Mutations at the interface of a nanobody designed against a hemerythrin-like protein

The target was a hemerythrin-like domain-containing protein from an unclassified Streptomyces, and the sequence used may represent a single domain of it. Its binding site was a largely helical surface on which aromatic and aliphatic side chains lay among charged and polar ones. The binder was a nanobody (VHH) of 124 residues.

Target sequence: MGVRVTGCESHSDREVHPMTPTQDVVEMILEDHRTMEDLLRLMRSTEADRQGALHDFAHLMIAHGEAGRASVHPVLVSFEDAGTVEHVEAAHREAVKVLFALLHVERIGSAEWDWRLQQLASATARHTDAEERTLVNRVRESLSRRCREELGAGFARTEAELLTARCGSVANVHRMVHDAAPV

Starting nanobody: DVQLVESGGGLVQPGGSLRLSCAYSGSIDSFFSQDWYRQAPGKERELVAGIFKFDPDYADSTNYADSVKGRFTISRDSAKNTVYLQMNSLKPEDTAVYYCNALNVTGIGELDYWGQGTQVTVSS

Structure prediction before any mutation:
Amino acid sequence: MGVRVTGCESHSDREVHPMTPTQDVVEMILEDHRTMEDLLRLMRSTEADRQGALHDFAHLMIAHGEAGRASVHPVLVSFEDAGTVEHVEAAHREAVKVLFALLHVERIGSAEWDWRLQQLASATARHTDAEERTLVNRVRESLSRRCREELGAGFARTEAELLTARCGSVANVHRMVHDAAPV
Amino acid sequence: DVQLVESGGGLVQPGGSLRLSCAYSGSIDSFFSQDWYRQAPGKERELVAGIFKFDPDYADSTNYADSVKGRFTISRDSAKNTVYLQMNSLKPEDTAVYYCNALNVTGIGELDYWGQGTQVTVSS
């Protein structure tokens, strides 16, 4: 069993970032989880902009899961942690399908909307729990702080690109659900 | 793959009761949730009740449309792969075709599976 971290630096040399130091990818993941929970609470509130919260949640959830898959998961696969990665990715795919079901509910605040929202909150919690209990811990144990900061830069860039591309739009979520269906 | 078959509909007087059943041809536990919808003539389909297992060590989570709270009860029997809707104190406004639905979020296949529907008519 070889444990090699290809493409990660693990020594004391630091990159100097002119204005915004690169954040540890672990911190970024945990901050995204807190933001998703806040948005879910806003979606439950009759006094909030519930449609705006759903829009922001859909975009963050998709961008977060896809950025993790692009930037973090390949490193863990190189540590022979494919089982952990598959578990996290499966939970993300489930959450995306529940999001799709919610996005197709016409009337915000209807019984159906509230029901799908409750289901989405459950699926999201399962995904974030899987990430925090397995992936985050493995990243902390296996990667130097400098490597985690390099992953953070890639994670942030991928998230920003996906948000700009409107990754949480109904059309894109529809494509994601259907691309996962044919097996 | 999995088929859902509703039964138990019929004609009933206001104030009466009916129990609908939705039998699954496969394991009910393979689905994220089980729901009942209804559609009255000329109206959009609406959720009536839903049930899902939030935590295997806890009771199932349920939800109901406001118009049926206190009168309808959803339940399921995993050993029989069947979901029930007990409908009490029925009103003419409950007249509709009732459909069961299962949400599939884990595997291969369609996102939703639907029954063919069962007619409930509440009329004096």

Residues are numbered sequentially along each chain, not by an antibody scheme. In the starting complex, the nanobody's first two binding loops, CDR1 and CDR2, joined framework residues in covering the target from A111 to S122, while CDR3 lay against target E94, K97 and F100. Each variant carried one mutation and was compared with the incumbent, the best design at that point. All structures and effects described here were computed predictions, not measurements.

1. D35→I replaced a CDR1 aspartate that packed against and hydrogen-bonded to target W115 and formed a salt bridge with target R116. Placed in the starting design, the mutation shifted predicted binding very unfavorably. The variant could not be positioned reliably on the target, so its contacts were unknown. Although isoleucine cannot make the aspartate's polar interactions, the difficulty may have lain in fitting a bulky, branched side chain beside the tryptophan.

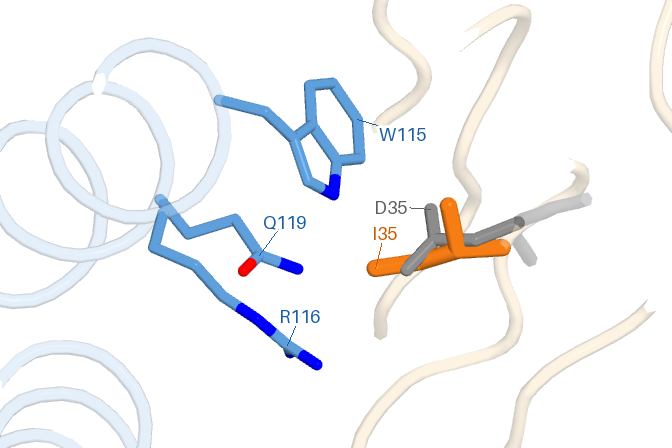
Close-up of D35→I, with the old side chain in gray, the new one in orange, and target W115, R116 and Q119 in blue. In every panel, a dashed line is a polar contact in that particular model; the text follows the consensus of the predictions, so the two can differ.

2. L103→N altered a CDR3 leucine that only grazed target A101, R116 and Q119. Following this mutation, the complex was predicted to be far less stable, and the starting design was retained. No dependable binding geometry emerged. Asparagine is close to leucine in size but is costly to bury without hydrogen-bond partners, which suggested that the position needed nonpolar character, perhaps to support the loop.

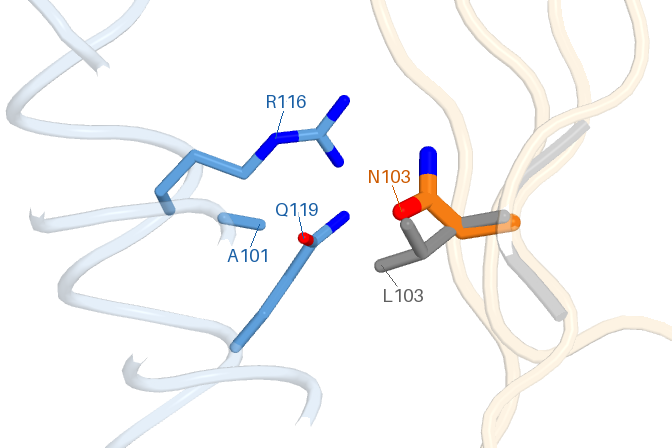
L103→N, with the variant laid onto the earlier design's pose, near target A101, R116 and Q119.

3. G107→S added a small side chain to a CDR3 glycine in marginal contact with target K97. Predicted binding improved over the starting design, and this variant became the incumbent. The serine itself only brushed target K97 and A181, but binder T106 gained a backbone hydrogen bond to target K97, and binder R45 a salt bridge with target E112. Serine allows fewer backbone conformations than glycine and may have steadied the loop in a useful shape.

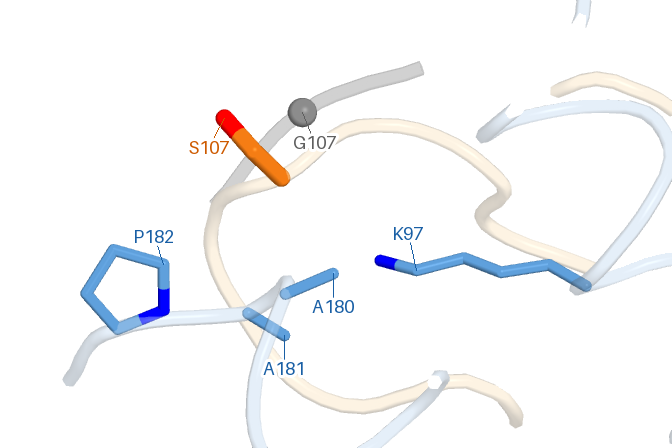
G107→S, shown with target K97, A180, A181 and P182.

4. S107→Y exchanged that serine, with its light contacts to target K97 and A181, for a large aromatic residue. The variant lost predicted affinity, and serine was kept. The tyrosine rested against target P182, near the end of the chain, while the salt bridge between binder R45 and target E112 disappeared. Accommodating the ring may have disturbed the seating of the nanobody more than the new contact could repay.

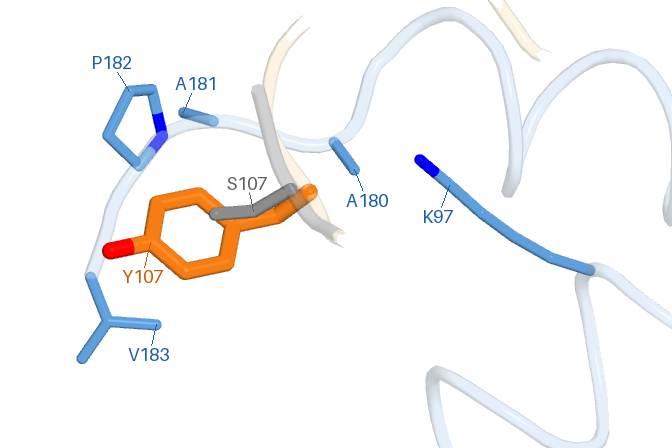
S107→Y, shown with target K97 and the stretch from A180 to V183.

5. N101→T changed a CDR3 asparagine whose only contact was a faint one with target R116. The prediction indicated a binder far less potent than the incumbent. The threonine made no consistent contact, the nanobody shifted on the target, and both interactions that had arrived with binder S107 were lost. The asparagine probably served a structural purpose at the base of CDR3 that a side chain branched close to the backbone could not.

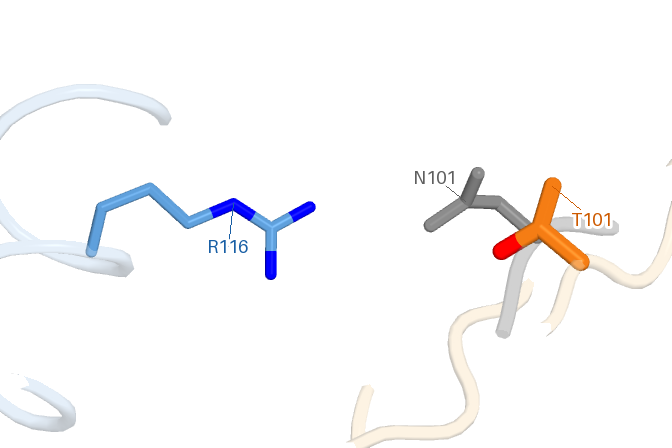
N101→T, shown with target R116.

6. F54→A removed the ring of a CDR2 phenylalanine that lay against target S122 and made a backbone hydrogen bond to target R126. The change seemed to help predicted binding and was carried forward alongside S107. The alanine kept only slight contact with target S122, so the contacts did not explain the gain. One possibility was that a large hydrophobic ring was poorly matched to this polar edge of the site.

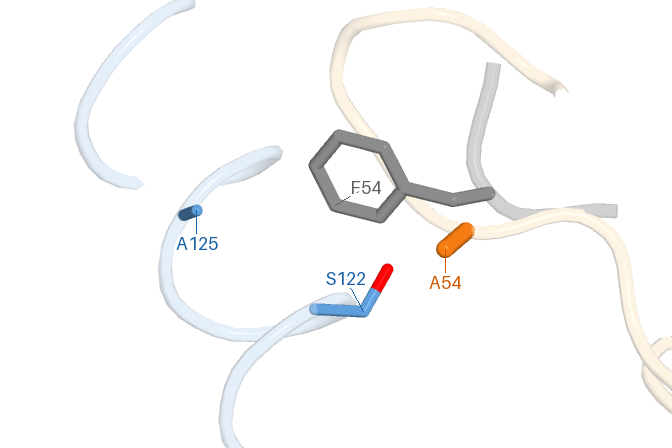
F54→A, shown with target S122 and A125.

7. F32→I replaced a CDR1 phenylalanine that packed against target V98 and Q119. Introduced into the incumbent, it moved predicted binding sharply in the unfavorable direction. The isoleucine had no lasting contact with the target, and binder L47 and F52 lost their packing against target E112 and Q118, respectively. Binder L111 now reached target A101, and binder E44 no longer lay near the like charge of target E106, but neither compensated. The longer, flatter phenylalanine apparently spanned two helical segments in a way that isoleucine could not.

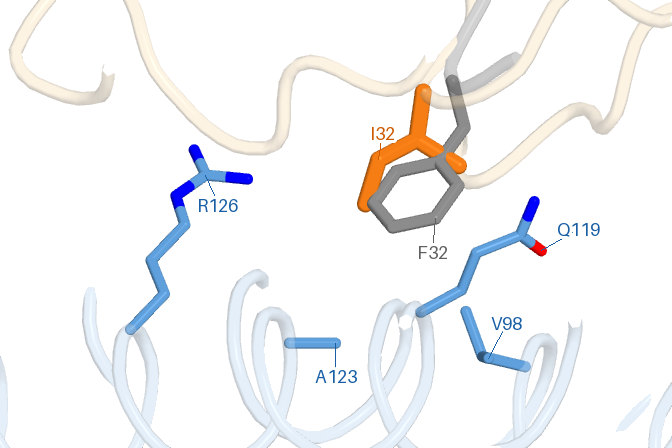
F32→I, shown with target V98, Q119, A123 and R126.

8. L111→P substituted a CDR3 leucine that rested on target K97 and F100. After the mutation, the modelled complex was less stable, and leucine was retained. The proline did not engage the target consistently, and binder T106 lost its backbone hydrogen bond to target K97. Proline probably lacked the reach to cover the aromatic ring and the aliphatic stem of the lysine, and its constrained backbone may also have reshaped the loop.

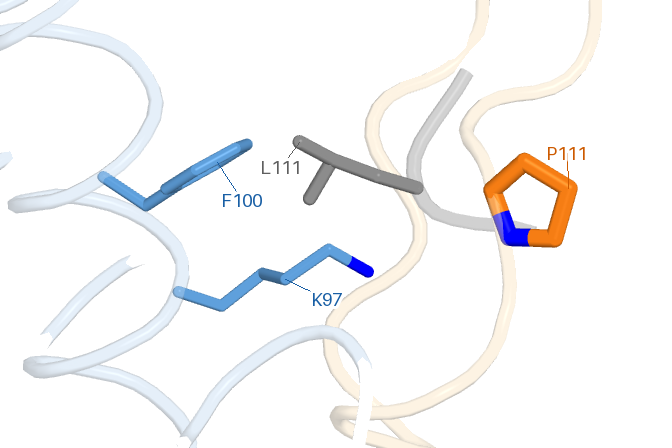
L111→P, shown with target K97 and F100.

9. D35→G removed the side chain of the CDR1 aspartate, which in the incumbent hydrogen-bonded to target W115 and paired with target R116. Computed binding improved, and G35 joined A54 and S107 in the new incumbent. The glycine scarcely touched target W115, but binder S33 and Y37 now packed against that ring, and binder L47 against target A111. The gain came despite the loss of the salt bridge and of hydrogen bonds from binder Y37 to target R116 and from binder T106 to target K97. Taken with the isoleucine variant, this suggested that room for the tryptophan was worth more than a charge pair at this position.

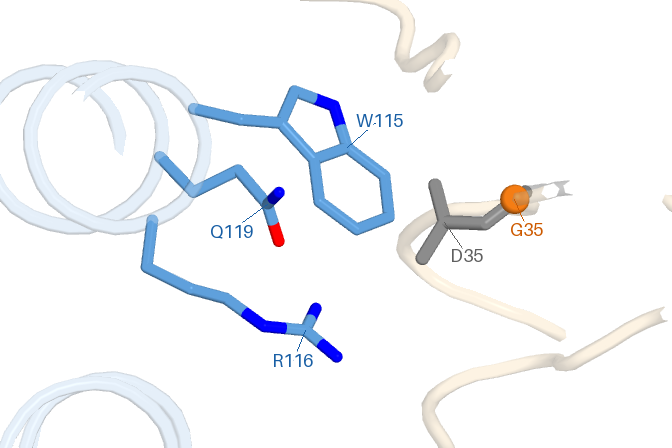
D35→G, shown with target W115, R116 and Q119.

10. F52→P replaced a CDR2 phenylalanine that lay across target W115, Q118, Q119 and S122. This variant had lower predicted affinity than the incumbent. Of those contacts, proline kept only the tryptophan. Binder S33 lost its hydrogen bond to target R116, and binder Y37 lost both its hydrogen bond to target E112 and its packing on target W115. A new salt bridge from binder D55 to target R126 and packing of binder F32 on target A123 did not make up the difference, probably because the small ring left much of the helix face uncovered.

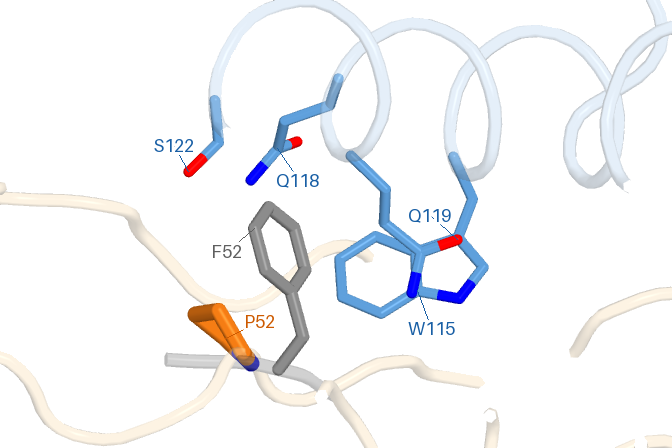
F52→P, shown with target W115, Q118, Q119 and S122.

11. F52→N put a polar amide in place of the same phenylalanine and its packing from target W115 to S122. The mutation was expected to render the binder less potent, and phenylalanine stayed. The asparagine hydrogen-bonded to target W115 and Q119 and packed against the latter. Binder D55 again paired with target R126, and binder T106 regained its backbone bond to target K97, whereas a backbone bond between binder A54 and target S122 was lost. Both variants at this position implied that broad aromatic coverage was worth more than added polar contacts.

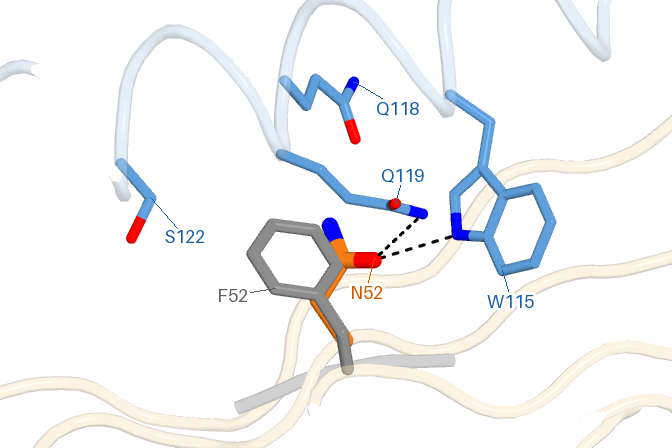
F52→N, shown with target W115, Q118, Q119 and S122.

12. G50→L introduced a large aliphatic side chain at a CDR2 glycine that lay just within reach of target W115. The change appeared to hurt predicted binding severely, and the incumbent stood. No trustworthy arrangement of the complex was obtained, so the cause could only be inferred. The absence of a side chain here probably left space that the tryptophan needed.

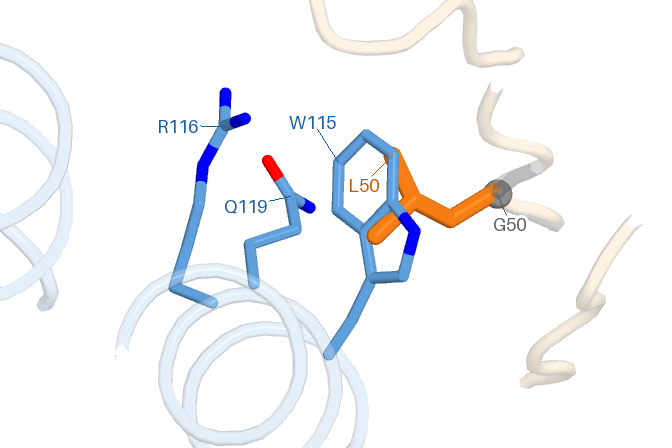
G50→L, with the variant laid onto the earlier design's pose, near target W115, R116 and Q119.

13. G50→I placed a differently branched side chain at the same glycine, on the fringe of target W115. In the incumbent, this mutation also produced a large unfavorable shift in predicted binding, and again the variant could not be placed with confidence. The agreement between the two isomers pointed to side-chain volume, more than the position of the branch, as the likely obstacle.

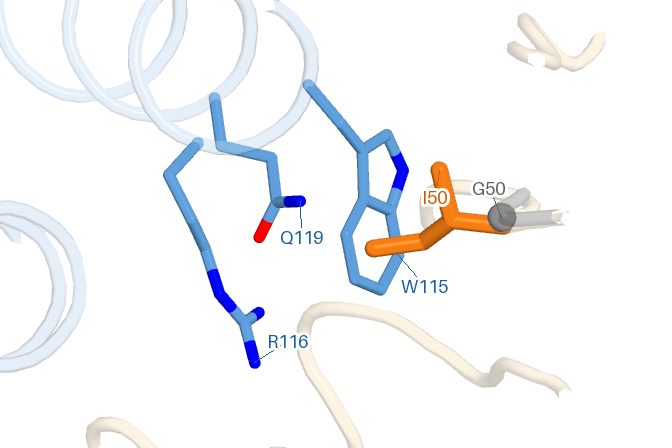
G50→I, with the variant laid onto the earlier design's pose, near target W115, R116 and Q119.

14. S33→N lengthened a CDR1 serine that packed against target W115 and hydrogen-bonded to target R116 and Q119. The resulting complex was computed to be less stable, and serine was kept. The asparagine packed on target W115 and Q119 and still bonded to the glutamine, but no longer to the arginine. Binder Y37 gained a hydrogen bond to target R116 while losing its packing on the tryptophan. Also lost were the packing of binder L47 on target A111 and a salt bridge from binder D112 to target R116. The larger residue seemed to loosen the close fit that had accompanied G35.

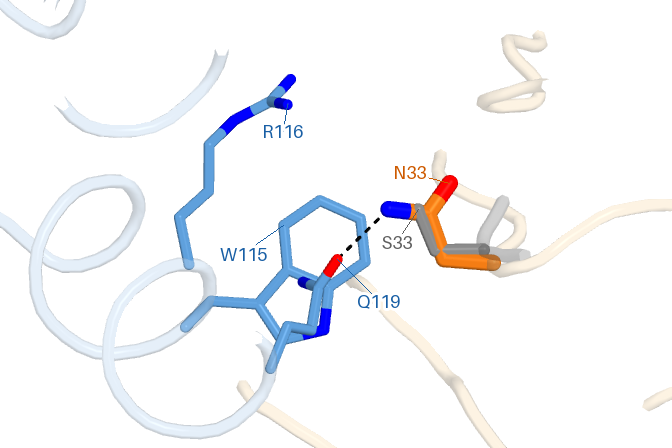
S33→N, shown with target W115, R116 and Q119.

15. Q34→A shortened a CDR1 glutamine that made only glancing contact with target W115. Predicted binding held about steady, and the incumbent was not replaced. The alanine touched the tryptophan just as lightly. Hydrogen bonds returned from binder Y37 to target R116 and from binder T106 to target K97, while binder D112 lost its salt bridge. These exchanges may have offset one another, and the glutamine side chain appeared to contribute little to the interface.

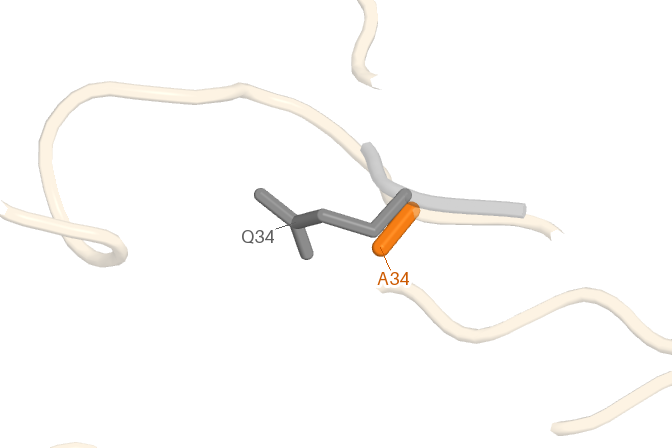
Q34→A, with no target residue close enough to be drawn.

16. S107→T added a methyl group to the CDR3 serine, which by this stage made a backbone hydrogen bond to target K97. The variant roughly kept the incumbent's predicted affinity and was not adopted. The threonine only skimmed target K97, while binder Y37 gained a hydrogen bond to target R116. Across the variants at this position, a small hydroxyl-bearing residue seemed to suit the loop better than either flexible glycine or bulky tyrosine.

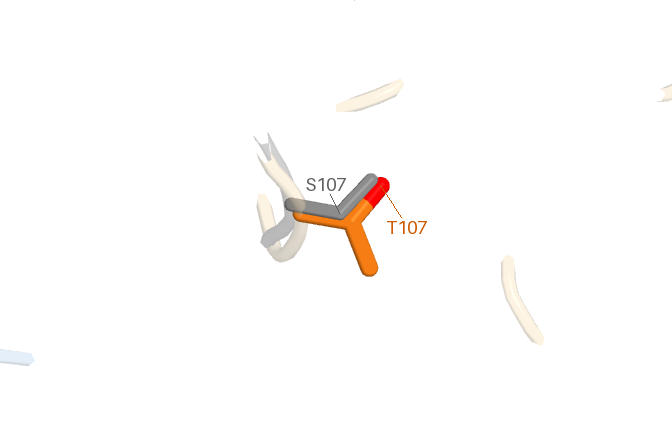
S107→T, with no target residue near enough to appear.

17. L103→M replaced the CDR3 leucine, now packed against target A101, with an unbranched nonpolar residue. The binder was predicted to be about equally potent, and leucine remained. The methionine leaned on target R116 instead. Binder Y37 and T106 regained their hydrogen bonds to target R116 and K97, respectively, but binder S33 lost its bond to target Q119 and binder D112 its salt bridge. The contrast with asparagine supported the inference that hydrophobicity mattered more here than exact shape.

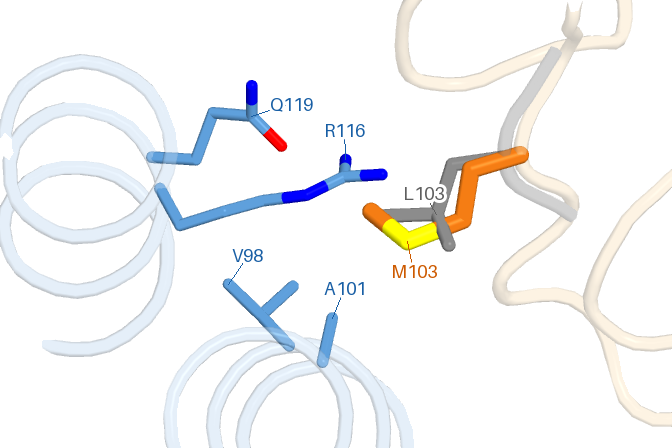
L103→M, shown with target V98, A101, R116 and Q119.

The best design overall was variant 9, which combined G107→S, F54→A and D35→G. Its predicted binding was far better than that of the starting nanobody, and its interface was modelled with confidence.

Final nanobody: DVQLVESGGGLVQPGGSLRLSCAYSGSIDSFFSQGWYRQAPGKERELVAGIFKADPDYADSTNYADSVKGRFTISRDSAKNTVYLQMNSLKPEDTAVYYCNALNVTSIGELDYWGQGTQVTVSS

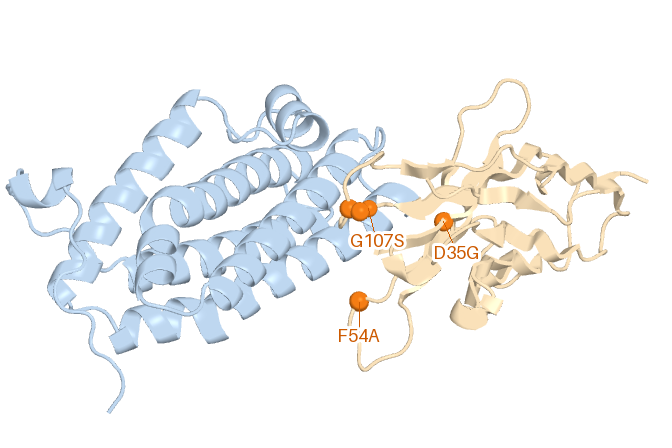
The whole final complex, with the target in pale blue, the binder in pale orange, and the side chains that differ from the start as orange spheres.

Above all, the predictions favored a binder that made room for target W115 and packed closely around it. Glycines at binder positions 35 and 50 appeared to provide the space, while binder S33, Y37, L47, F52 and N63 supplied the packing. Serine was preferred to asparagine at position 33, where it also bonded to target R116 and Q119. Aromatic rings were favored at binder position 32, spanning target V98 and Q119, and at position 52, covering the helix from target W115 to S122. At position 54, on the polar margin, alanine was preferred to phenylalanine. The framework contacts were never mutated, so their individual importance remained untested.

In CDR3, the predictions favored leucine at position 111 against target K97 and F100, leucine or methionine at 103, serine or threonine at 107, and the original asparagine at 101. The changes they disfavored were added bulk beside the target's tryptophan, replacement of binder F32 or F52 with smaller residues, a polar amide at 103, a large ring at 107 and proline at 111. Added hydrogen bonds and salt bridges did not reliably improve predicted binding, and slight contact did not mark a position as free to change: binder G50, N101 and L103 hardly touched the target when mutations there produced some of the largest predicted losses.